Client: What surface does my nanobody cover on this adenine DNA glycosylase from a Candidatus Aminicenantes bacterium?

Target: MISMFRRNILRWYSTGRRTYPWRETTDPYRILIAEMMLQRTKADQVVNVYDEFFTTFNSPDAVIKCSDGRIESMLKPLGLRWRAKNFKKASQALLHTFGGRVPDTREELKTLPGVGDYVAGMVLSTAFCKCEWAVDSNVVRVFRRYFGIPTSREGRRDAHVTEMARIYSSSRNPGRANLAIVDFTGIVCLPRKPLCNSCGLRRRCNYFMNLDDKESKGKAVSTKSSINTVRGCIDYD

Starting nanobody: QVQLQESGGGLVQAGGSLRLSCAVSGIIISDALMYWYRQAPGKQRELVAIIINPNNTIYADSAKGRFTISRDNTKNTVYLQMDNLKPEDTAVYYCNALTPTGRYWGQGTQVTVSS

The two are predicted to dock like this:
């Protein structure tokens, strides 16, 4: 069943979505740096900083040799100053601990400053083609809604959710699968106003079946707001 | 066609146990996510348990520690072992399957727990 869910998400994703520079490469260093920049920052703001970063620096060694002030100035548009410190500290760890290479295990990646399970999972799946899960609160929301999973006190650290995400990422292209569900959380299955009427997964979705019960009562249909259709949200088996 | 048949309900005294069964035909249950729901009179249907696979089971707070969902793939049957039953567990219990072809419901089985 999770493989069918993945297949439908990937079908939706195939309708063409804007890509970013970090989605056009398999270089694990470029992907790692991009994912560290994307935390709490809009992708459009990250594009410019990402491009300047890789025009200025061609290796972790170049980042380490750069003055703290230069790195902080470059990263200033992304927010908090200790983010800049994490980039230099991470580059130091890559050079001195990992021989200048991005490590290819979750445990090793998570030793890097500012790298949690989500960033590690994205790097492993997109750069190293490993069947590794990448779960944030948005991914948890989609699993809870679709499969009817109750709210957990542990949130994205819930072992049941991470095991489902591990099965979900068990694909020929785990990176594409993880990118597809992340984009689905931001375009279709929105936090407050999910686009269920145009969602290609709605027919098997636990959340949507509960909305249908409320609509079948015939109340307030005339006050229902129109929902913009998202292109390519079609459920084909 | 996929069909779900619940059994094993009945009357039991508080502190007692029951084992519910859901016999499934028309699909192999290892290809499905299997659910137990319940609905008390005048209340909304609520989740009791989910079995995703033998190593990944999920329980509602009201069921945790007292109820156990399991499956037997050779019998194509899902079970709910209910221990230390309380009067508030009185409800119709429904089996539900999320399958490649859709969601399917059983007819339900009545569980009544007397004080």
């Amino acid at each position: 069943m999770i493989s069918m869910f993945r297949r439908n998400i990937l079908r939706w994703y195939s309708t063409g979505r804007r890509t970013y520079p970090w989605r056009e490469t398999t270089d694990p260093y470029r992907i790692l740096i991009a994912e560290m920049m994307l935390q709490r920052t809009k992708a459009d703001q990250v594009v410019n900083v990402y491009d300047e970063f890789f025009t200025t620096f061609n290796s972790p060694d170049a980042v380490i040799k750069c003055s703290d002030g230069r790195i902080e100035s470059m990263l200033k548009p992304l927010g908090l100053r200790w983010r800049a410190k994490n980039f230099k500290k991470a580059s130091q760890a890559l050079l001195h601990t990992f021989g200048g290479r991005v490590p290819d295990t979750r445990e090793e990646l998570k030793t890097l400053p500012g790298v949690g399970d989500y960033v590690a999972g994205m790097v492993l799946s997109t750069a190293f083609c490993k069947c590794e899960w990448a779960v944030d609160s948005n991914v948890v929301r989609v699993f809870r809604r679709y499969f009817g999973i109750p709210t957990s006190r542990e949130g994205r650290r819930d072992a049941h959710v991470t095991e489902m995400a591990r099965i979900y990422s068990s694909s020929r292209n785990p990176g594409r699968a993880n990118l597809a569900i992340v984009d689905f959380t931001g375009i279709v299955c929105l936090p407050r106003k999910p686009l269920c009427n145009s969602c290609g997964l709605r027919r098997r979705c636990n959340y949507f079946m509960n909305l249908d019960d409320k609509e079948s009562k015939g109340k307030a249909v005339s006050t229902k707001s129109s929902i913009n259709t998202v292109r390519g949200c079609i459920d084909y088996d | 066609q996929v069909q779900l048949q619940e059994s094993g309900g009945g009357l039991v005294q508080a502190g007692g146990s029951l084992r519910l069964s859901c016999a499934v035909s028309g699909i192999i249950i290892s290809d499905a996510l299997m659910y137990w729901y319940r609905q008390a009179p005048g209340k909304q249907r609520e989740l009791v348990a989910i079995i995703i696979n033998p190593n990944n089971t999920i329980y509602a707070d009201s069921a945790k520690g007292r109820f156990t969902i399991s499956r037997d793939n050779t019998k194509n049957t899902v079970y709910l072992q209910m221990d230390n039953l309380k009067p508030e567990d009185t409800a119709v219990y429904y089996c539900n399957a999320l399958t490649p072809t859709g969601r399917y419901w059983g007819q339900g089985t009545q569980v009544t727990v007397s004080s």

Consultant: It covers the target's N-terminus, the stretch from Tyr146 to Pro150, the helix bearing His160 and Met164, and the region around Arg204. Numbering is sequential along each chain, with no antibody scheme. Every structure, gain and loss here is computed, not measured.

Client: With that nanobody as the reference, what happens when it carries I52F/N56F?

Consultant: Binding probably deteriorates sharply. In CDR2, Ile52 originally rests against target Met164, and Asn56 hydrogen-bonds to target His160. Two aromatic rings may crowd that helix, but the mutant has no reliable pose to show it.

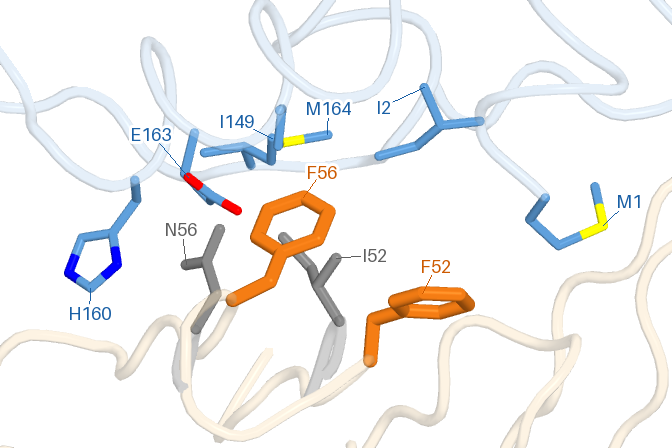
I52F/N56F laid onto the earlier pose near target His160 and Met164, with old side chains gray, new ones orange and target residues blue. In every panel, a dashed line is a polar contact in that particular model; the text follows the consensus of the predictions, so the two can differ.

Client: How would you characterise A32S/N56L?

Consultant: Favourable: predicted binding improves, making this the reference. Leu56 trades the His160 hydrogen bond for packing against Met164, a plausible nonpolar match. CDR1 residue 32 still only grazes the target. The pose shifts and the binder's Arg103 loses its bonds to the backbone of target Tyr146 and Arg204, so the gain's source is uncertain.

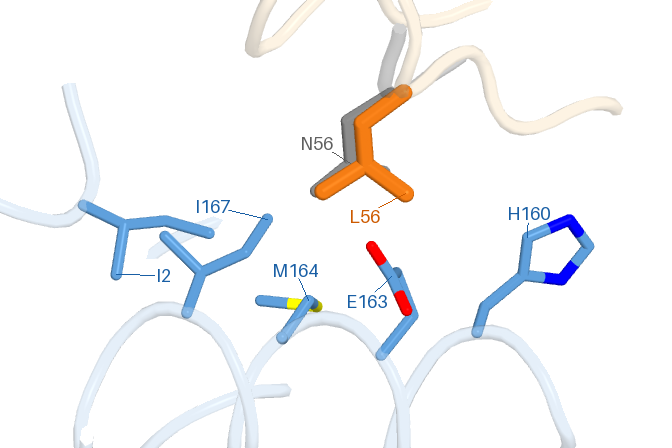
N56L near target His160 and Met164, with the old binder laid onto the new pose.

Client: What consequence does L98N/R103Y have?

Consultant: Predicted binding becomes weaker. In the reference's CDR3, Leu98 lies against target Arg204, Asn206 and Met209; Asn98 keeps only Arg204, adding a hydrogen bond to its backbone. Tyr103 retains Met209 and bonds to Asn206, but forfeits arginine's hydrogen bond to target Asn210 and salt bridge to Asp213. The new bonds apparently cannot compensate.

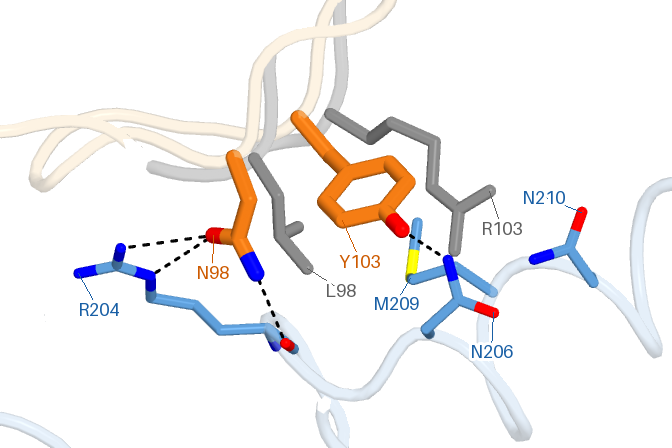
L98N/R103Y near target Arg204, Asn206 and Met209, with the old binder laid onto the new pose.

Client: I need something at least as good as the reference. Does S32D/R103V clear that bar?

Consultant: No, it is predicted to fall far short. Val103 still meets Met209 but cannot bond to Asn210 or Asp213. Asp32 brushes Met1 and loses serine's faint contact with Arg204. Removing arginine's polar contacts may be the cost, though the added acid could contribute.

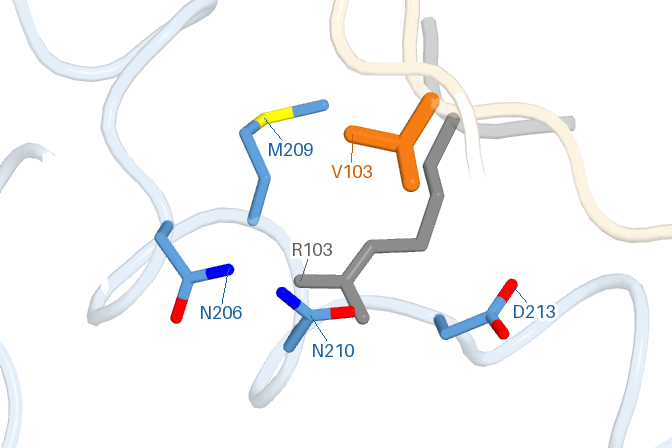
R103V beside target Asn206, Met209, Asn210 and Asp213.

Client: I only have budget for improvements. Does D31M/L98D qualify?

Consultant: It doesn't; computed binding drops steeply. The backbone of CDR1's Asp31 bonds to target Arg204, whereas Met31 merely skims Met1. Asp98 forms a salt bridge with Arg204 but gives up all of leucine's packing, suggesting that a charge pair is a poor substitute here.

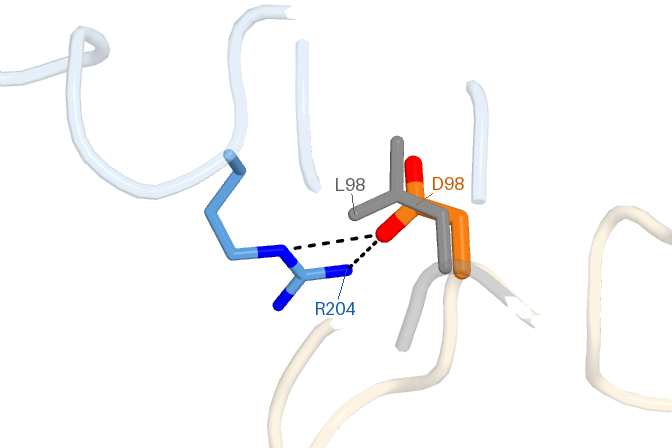
L98D beside target Arg204, with the old binder laid onto the new pose.

Client: Does I52M/P100Y undermine what the reference does well?

Consultant: Yes, the prediction is worse. Residue 52 leaves target Ile2 and Met164 for Phe147, while CDR3's Tyr100 keeps proline's Arg204 contact and adds Met4. Losing isoleucine's branched shape or proline's rigidity could explain it.

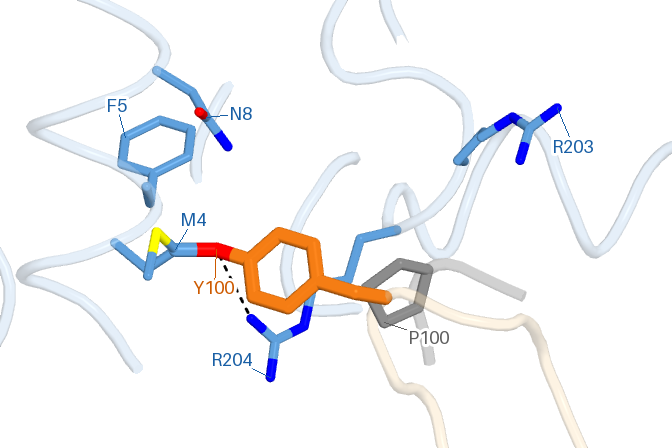
P100Y near target Met4 and Arg204.

Client: What happens with I52V/G102T?

Consultant: Binding probably deteriorates badly, and no dependable pose emerges. Valine shortens the side chain that meets Ile2 and Met164. Threonine may restrict CDR3 where Gly102 only brushes Met209. Neither explanation is isolated.

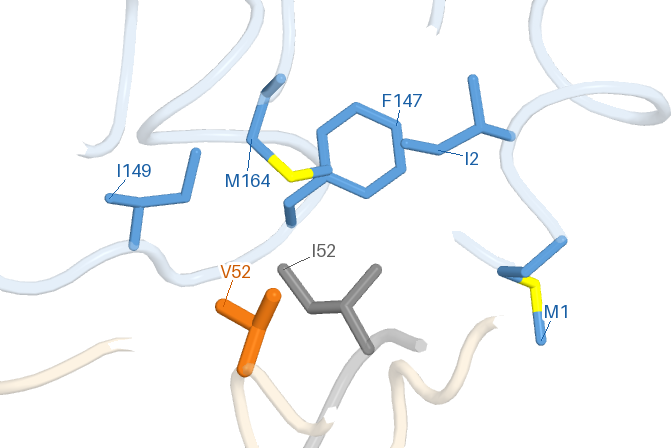
I52V among target Ile2, Phe147 and Met164.

Client: What is the effect of L33F/I58Y?

Consultant: Unfavourable: modelled binding suffers. In CDR1, Phe33 keeps leucine's contacts with Met1 and Phe147 and adds Tyr146 and Arg204. In CDR2, Tyr58 meets the same target residues as isoleucine: Ile149, Pro150 and His160. The pose shifts and Arg103 leaves Met209, but the contacts offer no clear explanation.

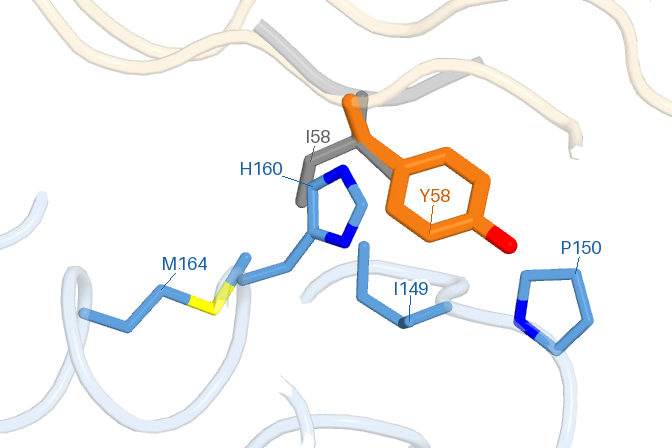
I58Y beside target Ile149, Pro150 and His160.

Client: What follows from L33F/N53S?

Consultant: Predicted binding becomes stronger, and this mutant is the new reference. Phe33 now reaches Ile2 and Met164 as well as Met1 and Phe147, plausibly filling that hydrophobic patch better than leucine. In CDR2, Ser53 loses asparagine's slight touch on target Ile167, while Arg103 regains both backbone bonds. Since L33F also appears in a losing mutant, its partner mutation evidently matters.

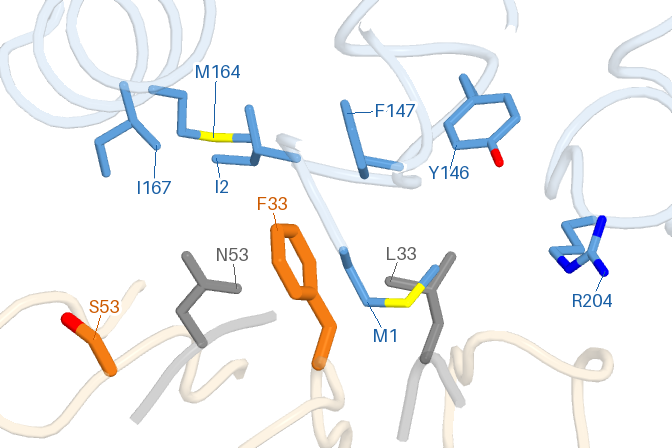
L33F/N53S near target Met1, Ile2, Phe147, Met164 and Ile167.

Client: Is D31L/T57I at least as good as this reference?

Consultant: No, it is expected to fall far short. Asp31 hardly reaches Met1, and CDR2's Thr57 has no stable contact. The nanobody adopts a different pose, with Leu31 grazing His160 and Ile57 grazing Met1. Such marginal contacts don't explain the loss.

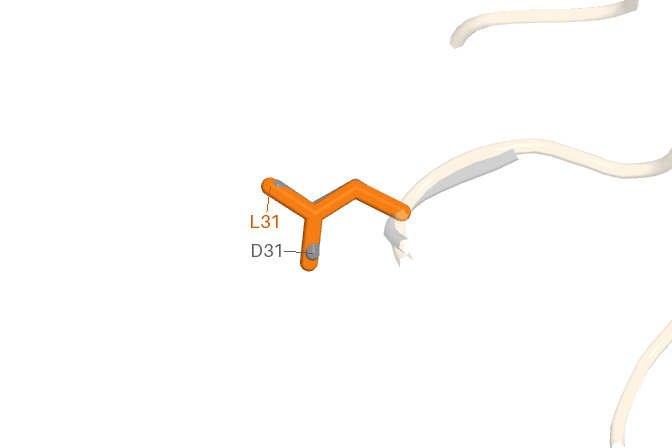
D31L with the old binder laid onto the new pose and no target residue near enough to draw.

Client: Does P100S/G102T earn a place in my budget?

Consultant: It doesn't; predicted binding plunges. Pro100 now sits against Met1 and Met4, with its backbone bonded to Arg204. The mutant binds elsewhere in the model, pairing Ser100's backbone with that of target Ala159, while Thr102 loses glycine's light touch on Arg204. Proline and glycine may set the loop's shape.

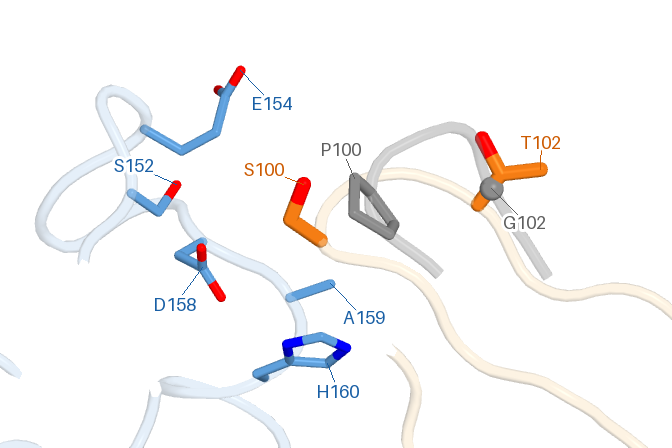
P100S/G102T near target Asp158, Ala159 and His160, with the old binder laid onto the new pose.

Client: Does L98R/T101S undermine the reference?

Consultant: Yes, severely, by prediction. Leu98 now nestles against Met1, Phe147 and Arg204; Arg98 moves to Asn206 and Met209. Ser101 loses threonine's slight Arg204 contact, and Arg103's backbone bonds disappear. A long, charged side chain seems ill suited to leucine's place.

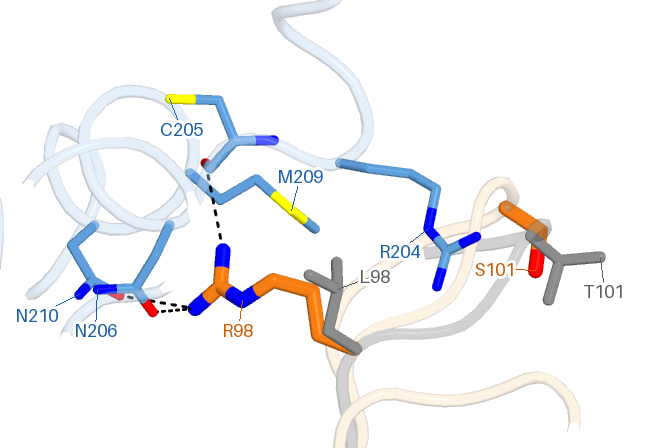
L98R/T101S near target Arg204, Asn206 and Met209, with the old binder laid onto the new pose.

Client: What happens with S32V/T99W?

Consultant: Binding probably deteriorates greatly. Residue 32 still skims Met1, while Trp99 loses threonine's faint contacts with Met1 and Arg204. The binder's Leu98 leaves Phe147, Pro100 leaves Met1, and Arg103 loses its Tyr146 bond. The bulky tryptophan may displace CDR3.

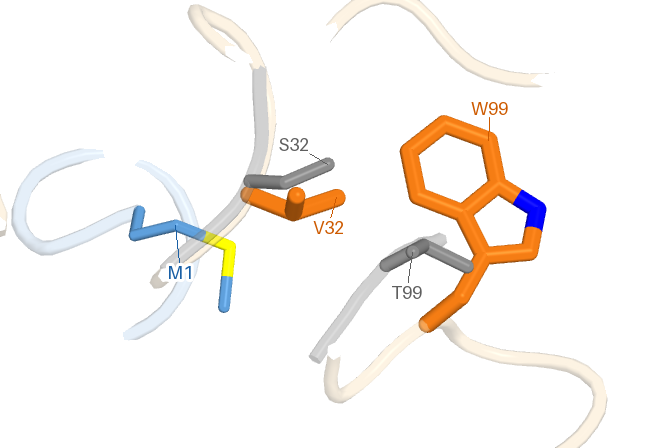
S32V/T99W near target Met1, with the old binder laid onto the new pose.

Client: How would you characterise L98R/T101N?

Consultant: Strongly unfavourable: computed binding suffers. Arg98 keeps Met1 but loses Phe147, and takes over the bonds to the Tyr146 and Arg204 backbone from Arg103, which bonds to Asn206 instead. Asn101, like threonine, only grazes Arg204. Packing seems to be sacrificed just to relocate existing bonds.

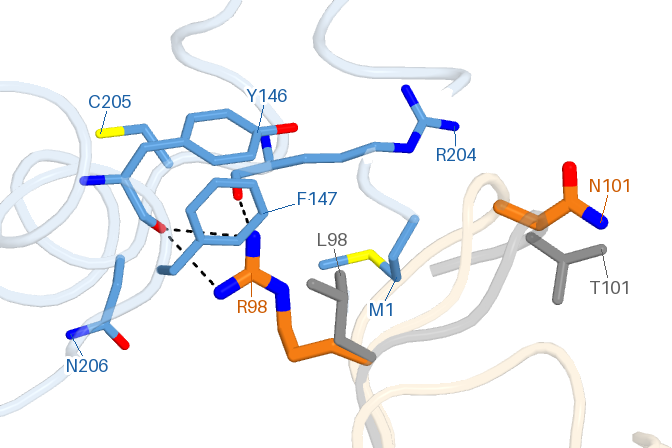
L98R/T101N near target Tyr146, Phe147 and Arg204, with the old binder laid onto the new pose.

Client: Which design is best overall?

Consultant: The A32S/L33F/N53S/N56L mutant, predicted to bind far better than the start, with a confidently modelled interface.

Final sequence: QVQLQESGGGLVQAGGSLRLSCAVSGIIISDSFMYWYRQAPGKQRELVAIIISPNLTIYADSAKGRFTISRDNTKNTVYLQMDNLKPEDTAVYYCNALTPTGRYWGQGTQVTVSS

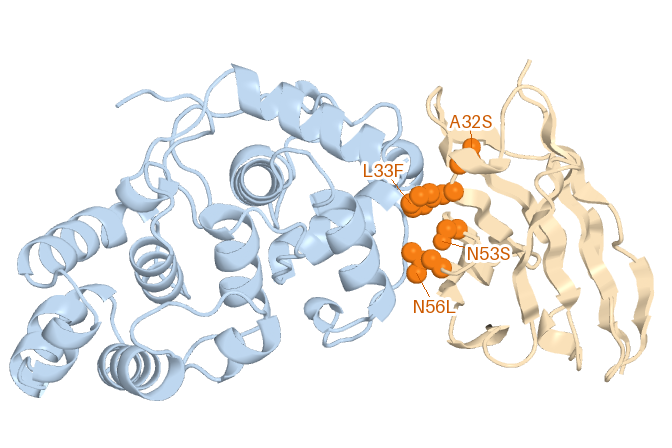
The whole final complex, target pale blue and binder pale orange, with side chains that differ from the start as orange spheres.

Client: So what does this target want?

Consultant: The predictions favour broad hydrophobic coverage with a few polar anchors. Binder Phe33 and Ile52 cover the patch formed by target Met1, Ile2, Phe147 and Met164, and Leu56 lies along His160 and Glu163. Binder Leu47, Ile50 and Ile58 supply aliphatic packing over target Ile149 and Pro150, while Tyr35 bonds to the Phe147 backbone. In CDR3, they favour nonpolar Leu98, rigid Pro100 and a long hydrogen-bond donor, Arg103, reaching the backbone of target Tyr146 and Arg204.

They argue against polar or charged residues at binder position 98, bulk at 99, and replacing Ile52, Pro100, Gly102 or Arg103. Because every mutant pairs two mutations, these single-position preferences remain inferences.